Sequence changes in an 80-residue minibinder against *Legionella pneumophila* FabZ

The binder covers a largely nonpolar surface on the target, 3-hydroxyacyl-[acyl-carrier-protein] dehydratase FabZ from Legionella pneumophila, an enzyme of bacterial fatty acid synthesis. One side of this surface is a helix lined by V61, L62, L64, E65, A68, Q69 and A72. Beside it lies a strand running from H89 to F99, with charged D95 and R98 among its residues, and loop residues P15, H16 and F20 complete the site. Binding was never measured: every structure and every effect described here was computed by a prediction model.

Target sequence: MNESIDINQIFTLLPHRYPFILVDRVIDYKVMEYLIAIKNVTINENFFTGHFPGNPIMPGVLMLEALAQACAILASLSRQPKEGHEFLHYFAGIDNARFKQVVTPGDQLRLEVRLAGQKRDFWRMHGEAYIGDKLACSADLLSAAKEIKK

Starting design: GKKEVDITINMRMEPGEDEDDDFVTFPGIAYLIIKINGKERELIVPSPIIVPKKDLKHPSYPLFKFMLIVEKAVEEFLNN

Predicted structure:
Amino acid sequence: MNESIDINQIFTLLPHRYPFILVDRVIDYKVMEYLIAIKNVTINENFFTGHFPGNPIMPGVLMLEALAQACAILASLSRQPKEGHEFLHYFAGIDNARFKQVVTPGDQLRLEVRLAGQKRDFWRMHGEAYIGDKLACSADLLSAAKEIKK
Amino acid sequence: GKKEVDITINMRMEPGEDEDDDFVTFPGIAYLIIKINGKERELIVPSPIIVPKKDLKHPSYPLFKFMLIVEKAVEEFLNN
Repeated sequence: MNESIDINQIFTLLPHRYPFILVDRVIDYKVMEYLIAIKNVTINENFFTGHFPGNPIMPGVLMLEALAQACAILASLSRQPKEGHEFLHYFAGIDNARFKQVVTPGDQLRLEVRLAGQKRDFWRMHGEAYIGDKLACSADLLSAAKEIKK
Repeated sequence: GKKEVDITINMRMEPGEDEDDDFVTFPGIAYLIIKINGKERELIVPSPIIVPKKDLKHPSYPLFKFMLIVEKAVEEFLNN
């Protein structure tokens, strides 16, 4: 049985909150390997206010941000800070970001991320966002988790 | 069906440095290859990302600001 992580558990793994959080649920994962999450795209998303009047389309940058948040969750699940410390996550880069499908209200994004490489504090991950069987966005993400004292 | 636009985005952001007591600056650069109907064009977006220290509680916020700058640059490029 695949493990799932609900939004309340995600809040312990990721500091992002309304309206910036873009992961609703983790539906499967394996520590140090992969994570699959979902984001339900609704008409009530605040980013549709200006993008575009009368024609709501999810900005490509927010698909990348959703993948980045999925990557951060996998990293948090895969590495535990020392007692009395916490991780400060940040991105060092994005490579080969590509956009293949327009995403609109009513779509559910499936966010699939996997660890592609790791050196000390730096993680290279590959991310893909799907609507059903169709790829909407892909990218390689270089992220870091800097351990800091609370 | 539409006009064929294919965009490849590569972005880098350096670790932030204190600008003063209230701000941190993240140097950023994005390199984009934009193919319009098979024809390749390049766009380079260098941008400092200046973030109030109070907003660093959101660790993805500097990246998000940079992505917004890159998105605007792409829109302007495509409209020229």

In the starting design, binder strand 1 (T8 to M13) ran along the target's strand. The backbones of I9, M11 and M13 formed hydrogen bonds with the backbone of target N96, A97, I94 and A92, while the side chains of N10 and R12 reached N96 and D95. A loop at H58 and P59 led into binder helix 1, where S60, L63, F64, M67 and E71 faced the target's helix, F20 and F91. This design was the first template.

1. The first variant combined two mutations, I9W on strand 1 and L63V on helix 1. I9 had paired through its backbone with target N96 and A97, and L63 had touched target F91 and I94. Computed binding was about the same, and the template was kept. W9 held the backbone pairing and added contacts with target V61, A97 and F99, whereas V63 kept only F91. The larger side chain at one position may have offset the smaller one at the other, but the pair cannot be separated.

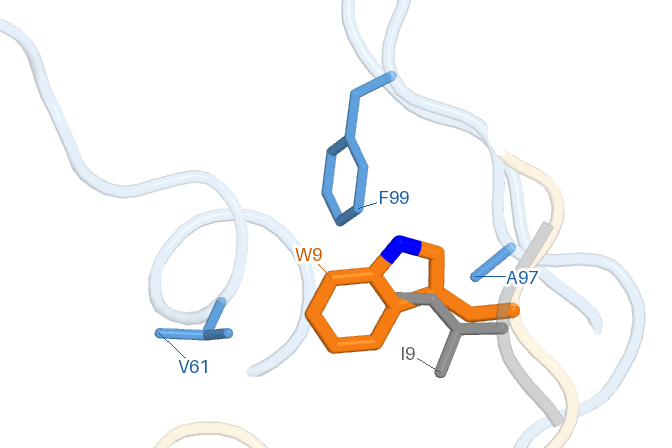
Close-up of I9W, with the old side chain in gray, the new one in orange and target residues V61, A97 and F99 in blue. Each close-up shows one of several predicted models, with close polar atoms joined by dashes; only those that persist from model to model count as bonds in the text.

2. The second variant carried M11A, in the middle of strand 1, where M11 had paired through its backbone with target I94. It was a poorer predicted binder, so the template stayed. The model gave no reliable placement for A11, and the contacts therefore do not explain the loss.

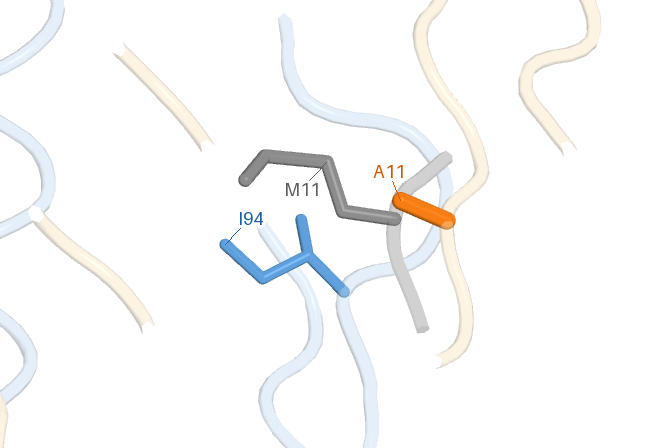
Close-up of M11A, with target residue I94.

3. Next came N10M, also on strand 1. The N10 side chain had hydrogen-bonded to the backbone of target N96. Predicted affinity was lower, and the mutation was dropped. M10 could not be placed with confidence, but its side chain cannot form the hydrogen bond that asparagine made, which probably contributed.

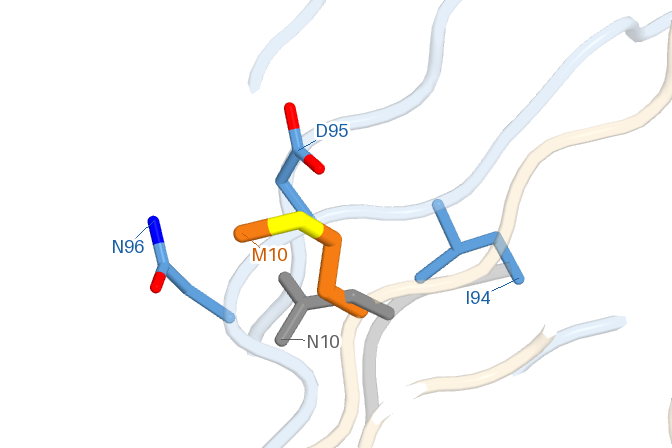
Close-up of N10M, with target residues I94, D95 and N96.

4. The fourth variant joined T8V, near the start of strand 1, to I50P on strand 3. T8 had rested against target N96 and R98, while I50 had no steady contact with the target. Predicted affinity was higher, and both mutations were carried into a new template. V8 touched the same two residues as T8, and P50 remained clear of the target. The contacts do not account for the gain, nor do they show which mutation produced it.

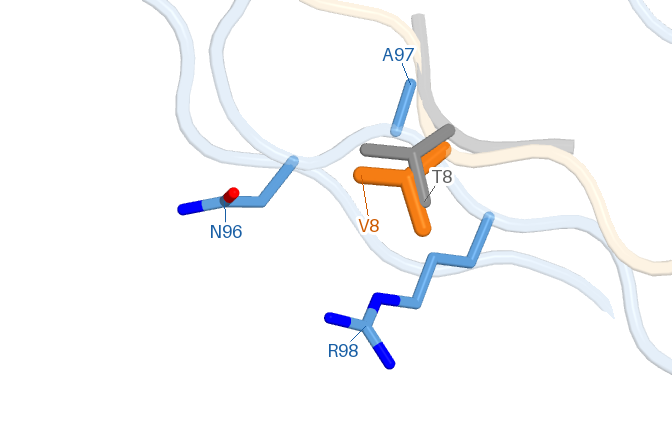
Close-up of T8V, with target residues N96, A97 and R98.

5. H58Y altered the loop just before helix 1, where H58 had lain against target H16. Computed binding went up, and Y58 became part of the template. The tyrosine kept H16 and also reached target P15. Its larger aromatic ring probably suited this pairing of a proline with a histidine.

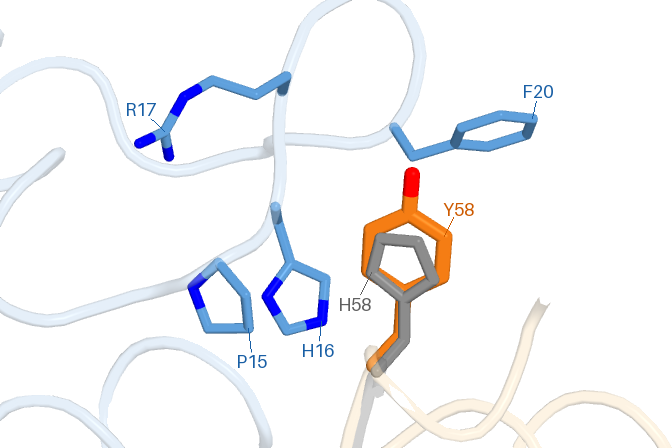
Close-up of H58Y, with target residues P15, H16, R17 and F20.

6. Two mutations were then made together: Y58G in the loop and F64H on helix 1. Y58 had covered target P15 and H16, and F64 had sat against target L62 and E65. The variant was a far poorer predicted binder, and the template was unchanged. Neither new residue had a dependable position. Glycine has no side chain to cover the loop, and histidine is more polar than phenylalanine, so either change could have hurt.

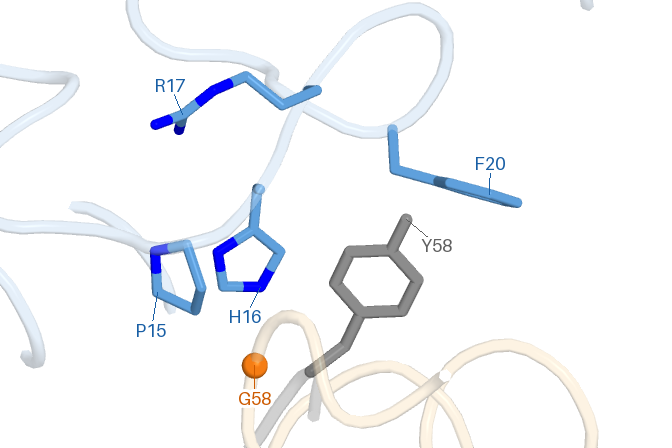
Close-up of Y58G, with target residues P15, H16, R17 and F20.

7. The seventh variant paired I9L on strand 1 with L68M on helix 1. I9 had contributed its backbone pairing with target N96 and A97, and L68 had made only slight contact with target V61. Predicted affinity fell, and neither mutation was kept. L9 preserved the pairing and gained contact with A97, while M68 still only grazed V61. Nothing in these contacts explains the drop.

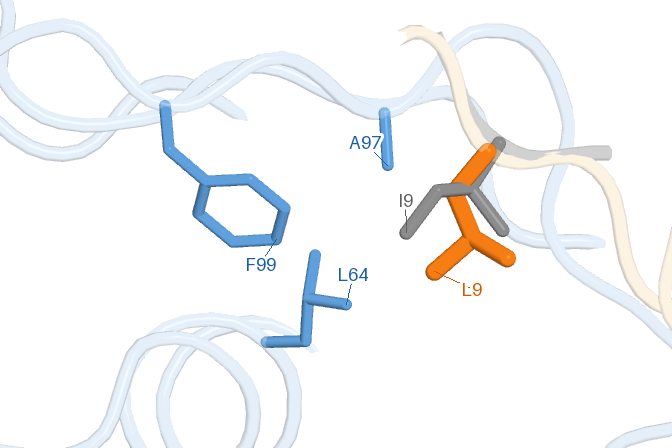
Close-up of I9L, with target residues L64, A97 and F99.

8. N10H on strand 1 was tested with Y58T in the loop. N10 had hydrogen-bonded to the backbone of target N96, and Y58 had covered P15 and H16. This was a poorer predicted binder, and the template held. H10 turned to target D95, forming a hydrogen bond and touching N96, and binder R12 gained a hydrogen bond to the backbone of I94. T58 touched H16 and F20 but no longer P15. These gains did not make up for what was lost, perhaps because threonine lacks tyrosine's aromatic surface.

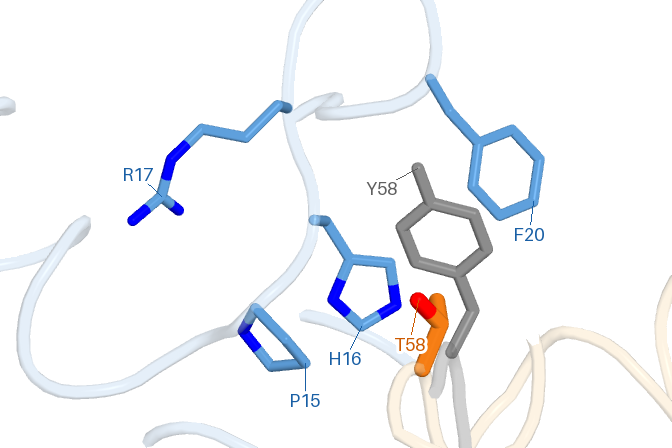
Close-up of Y58T, with target residues P15, H16, R17 and F20.

9. Two strand 1 mutations followed, V8G and R12I. V8 had rested against target N96 and R98; R12 had formed a salt bridge with target D95, although it also lay near the like-charged R124. Computed binding went down sharply, and both mutations were discarded. G8 and I12 made only faint contacts. Binder P59 gained a backbone hydrogen bond with F91 and L68 moved onto V61, but E71 lost its contact there. Isoleucine carries no charge to pair with D95, a likely part of the loss.

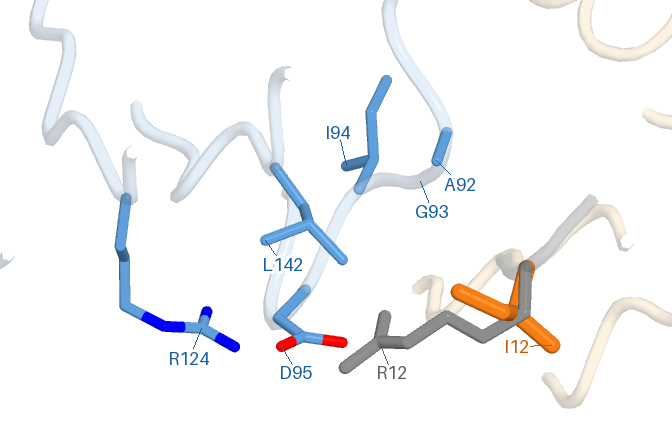
Close-up of R12I, with target residues A92, G93, I94, D95, R124 and L142.

10. V8A tested position 8 alone, where V8 had touched target N96 and R98. Predicted affinity was lower, so valine stayed. A8 kept R98 but lost N96, even as binder D6 gained a salt bridge with R98. The smaller side chain probably left too little nonpolar surface here, and the new salt bridge did not compensate.

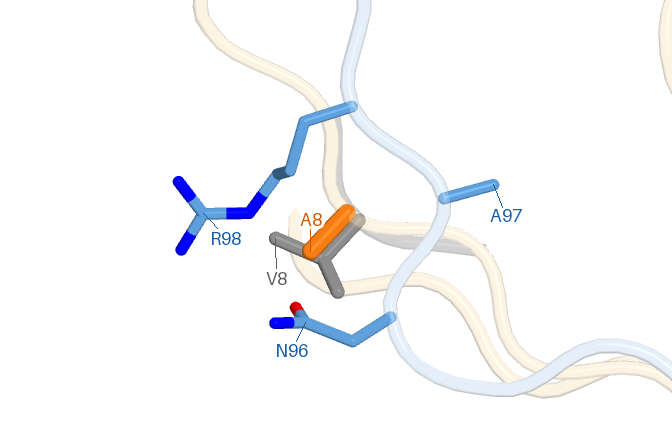
Close-up of V8A, with target residues N96, A97 and R98.

11. D6E and N10T were introduced together on strand 1. D6 had come only loosely near target R98, and N10 had held its hydrogen bond to the backbone of N96. The variant was predicted to bind far less well, and the template remained in place. E6 had no steady contact with the target, and T10 touched D95 without the former bond to N96. Losing that bond may have mattered, though the effect of D6E was not isolated.

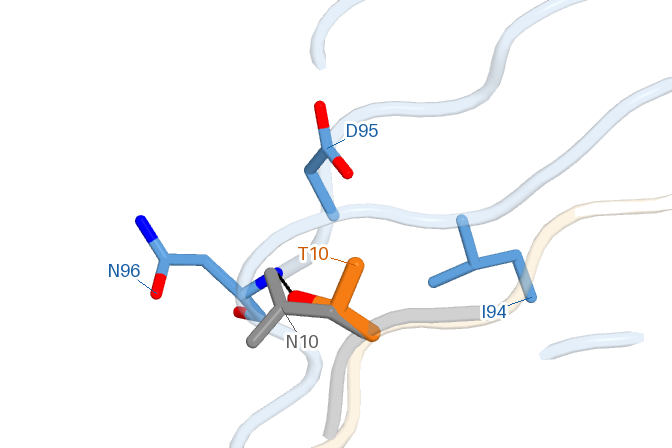
Close-up of N10T, with target residues I94, D95 and N96.

12. N10T returned, this time beside M11T. N10 had bonded to the backbone of target N96, while M11 had paired through its backbone with I94 and also covered it with its side chain. Predicted affinity again fell by a large margin, and neither mutation was retained. The model settled on no clear arrangement for either threonine, so the contacts cannot apportion the loss.

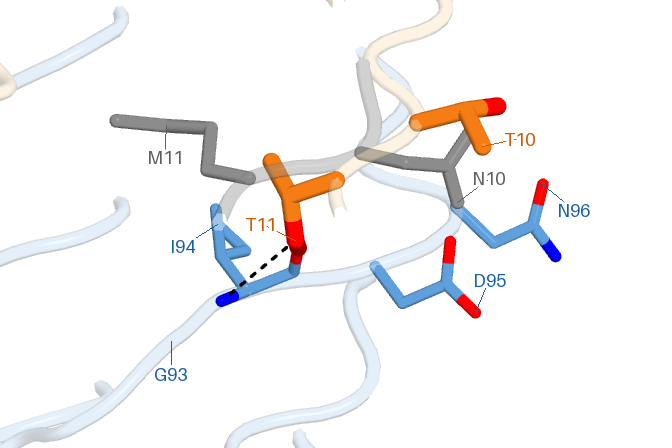
Close-up of N10T and M11T, with target residues G93, I94, D95 and N96.

13. The next variant combined R12D on strand 1 with Y58H in the loop. R12 had its salt bridge with target D95, and Y58 its contacts with P15 and H16. It proved a much poorer predicted binder, leaving the template as before. Neither replacement was placed reliably. Aspartate would bring negative charge towards the negative D95, a probable source of repulsion.

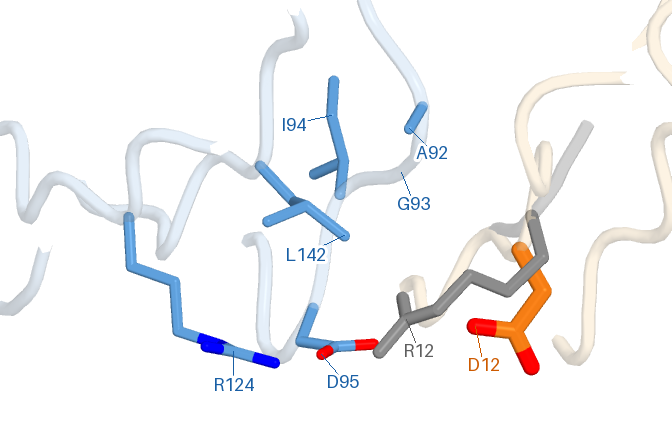
Close-up of R12D, with target residues A92, G93, I94, D95, R124 and L142.

14. V8D and I9F changed neighbouring residues on strand 1. V8 had touched target N96 and R98, and I9 had paired through its backbone with N96 and A97. Computed binding dropped heavily, and the template was kept. Neither D8 nor F9 had a trustworthy position. Replacing a nonpolar valine with a charged residue may have been costly, but the share due to I9F is unknown.

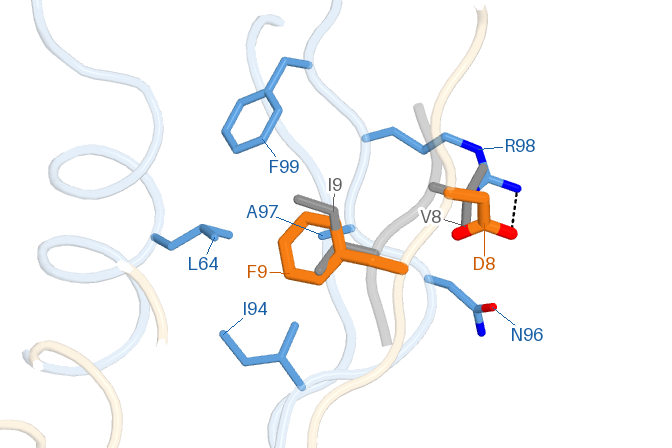
Close-up of V8D and I9F, with target residues L64, I94, N96, A97, R98 and F99.

15. M11A was tried again, now with S60T at the start of helix 1. M11 had paired with target I94 through its backbone and covered it with its side chain; S60 had hydrogen-bonded to H16 and E65 and touched F91. Predicted affinity was far higher, and both mutations entered the template. A11 kept the backbone pairing. T60 kept both hydrogen bonds and F91 while adding contacts with H16, E65, A68 and Q69. Elsewhere, M13 touched A92 and binder P59 gained a backbone hydrogen bond with F91. Threonine's extra methyl group probably helped, although S60T was never tested alone.

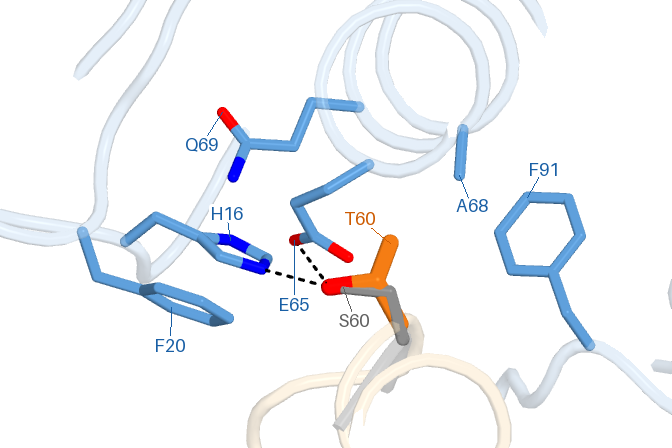
Close-up of S60T, with target residues H16, F20, E65, A68, Q69 and F91.

16. The last variant joined M13L on strand 1 to P59G in the loop. M13 had paired with target A92 through its backbone and touched it, while binder P59 had lain against P15, H16 and H89 and bonded to the backbone of F91. The result was a far poorer predicted binder, and both mutations were rejected. No firm position emerged for either residue. Glycine would remove the nonpolar surface of P59, a plausible part of the loss.

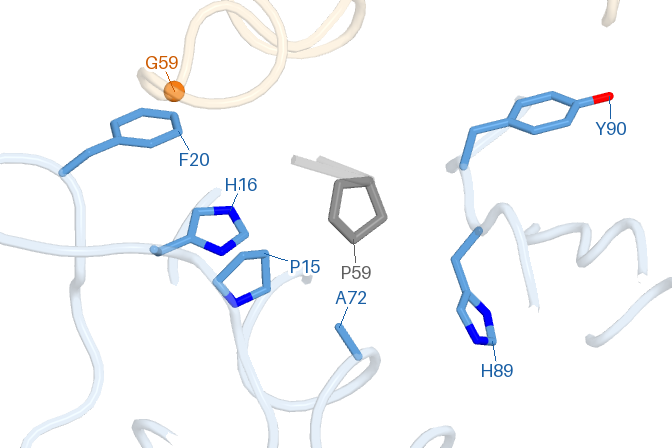
Close-up of P59G, laid onto the earlier design's pose, with target residues P15, H16, F20, A72, H89 and Y90.

The best design was therefore the template from variant 15, which carried T8V, M11A, I50P, H58Y and S60T. It was predicted to bind far better than the starting design, and its modelled interface was confident.

Final design: GKKEVDIVINARMEPGEDEDDDFVTFPGIAYLIIKINGKERELIVPSPIPVPKKDLKYPTYPLFKFMLIVEKAVEEFLNN

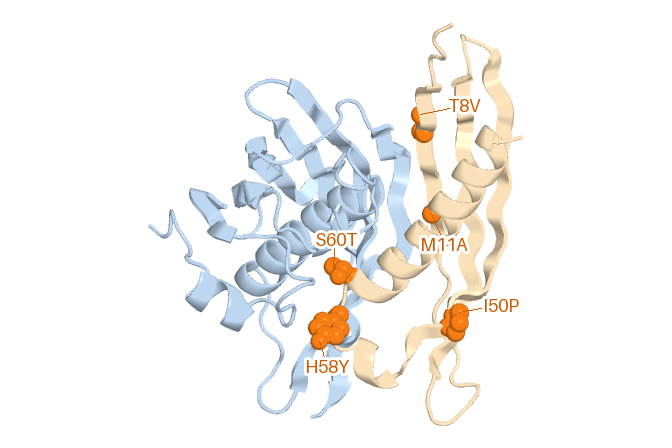
The whole final complex, with the target in pale blue, the binder in pale orange and the side chains that differ from the start as orange spheres.

Taken together, the predictions favored a binder that pairs a strand with target residues A92 to A97 and lays a helix against V61 to Q69. At position 8 they favored a compact nonpolar side chain: alanine alone was worse, and glycine and aspartate fared badly in pairs. Position 10 favored asparagine, which reached the backbone of N96; methionine alone was worse, as were the pairs containing histidine or threonine. Position 12 favored a positive charge facing D95, though isoleucine and aspartate were tested only alongside other mutations. Position 58 favored a tyrosine over P15 and H16, clearly better than histidine when changed alone. At position 60, threonine appeared to combine hydrogen bonds to H16 and E65 with nonpolar contact, but its gain came together with M11A. Position 11 depended on context, since alanine was worse alone in the starting design yet part of the best one. Position 9 gave no clear preference, although no replacement improved on isoleucine. The predictions advised against removing side chains from the loop at 58 and 59, placing negative charge near D95, or giving up the hydrogen bond to N96.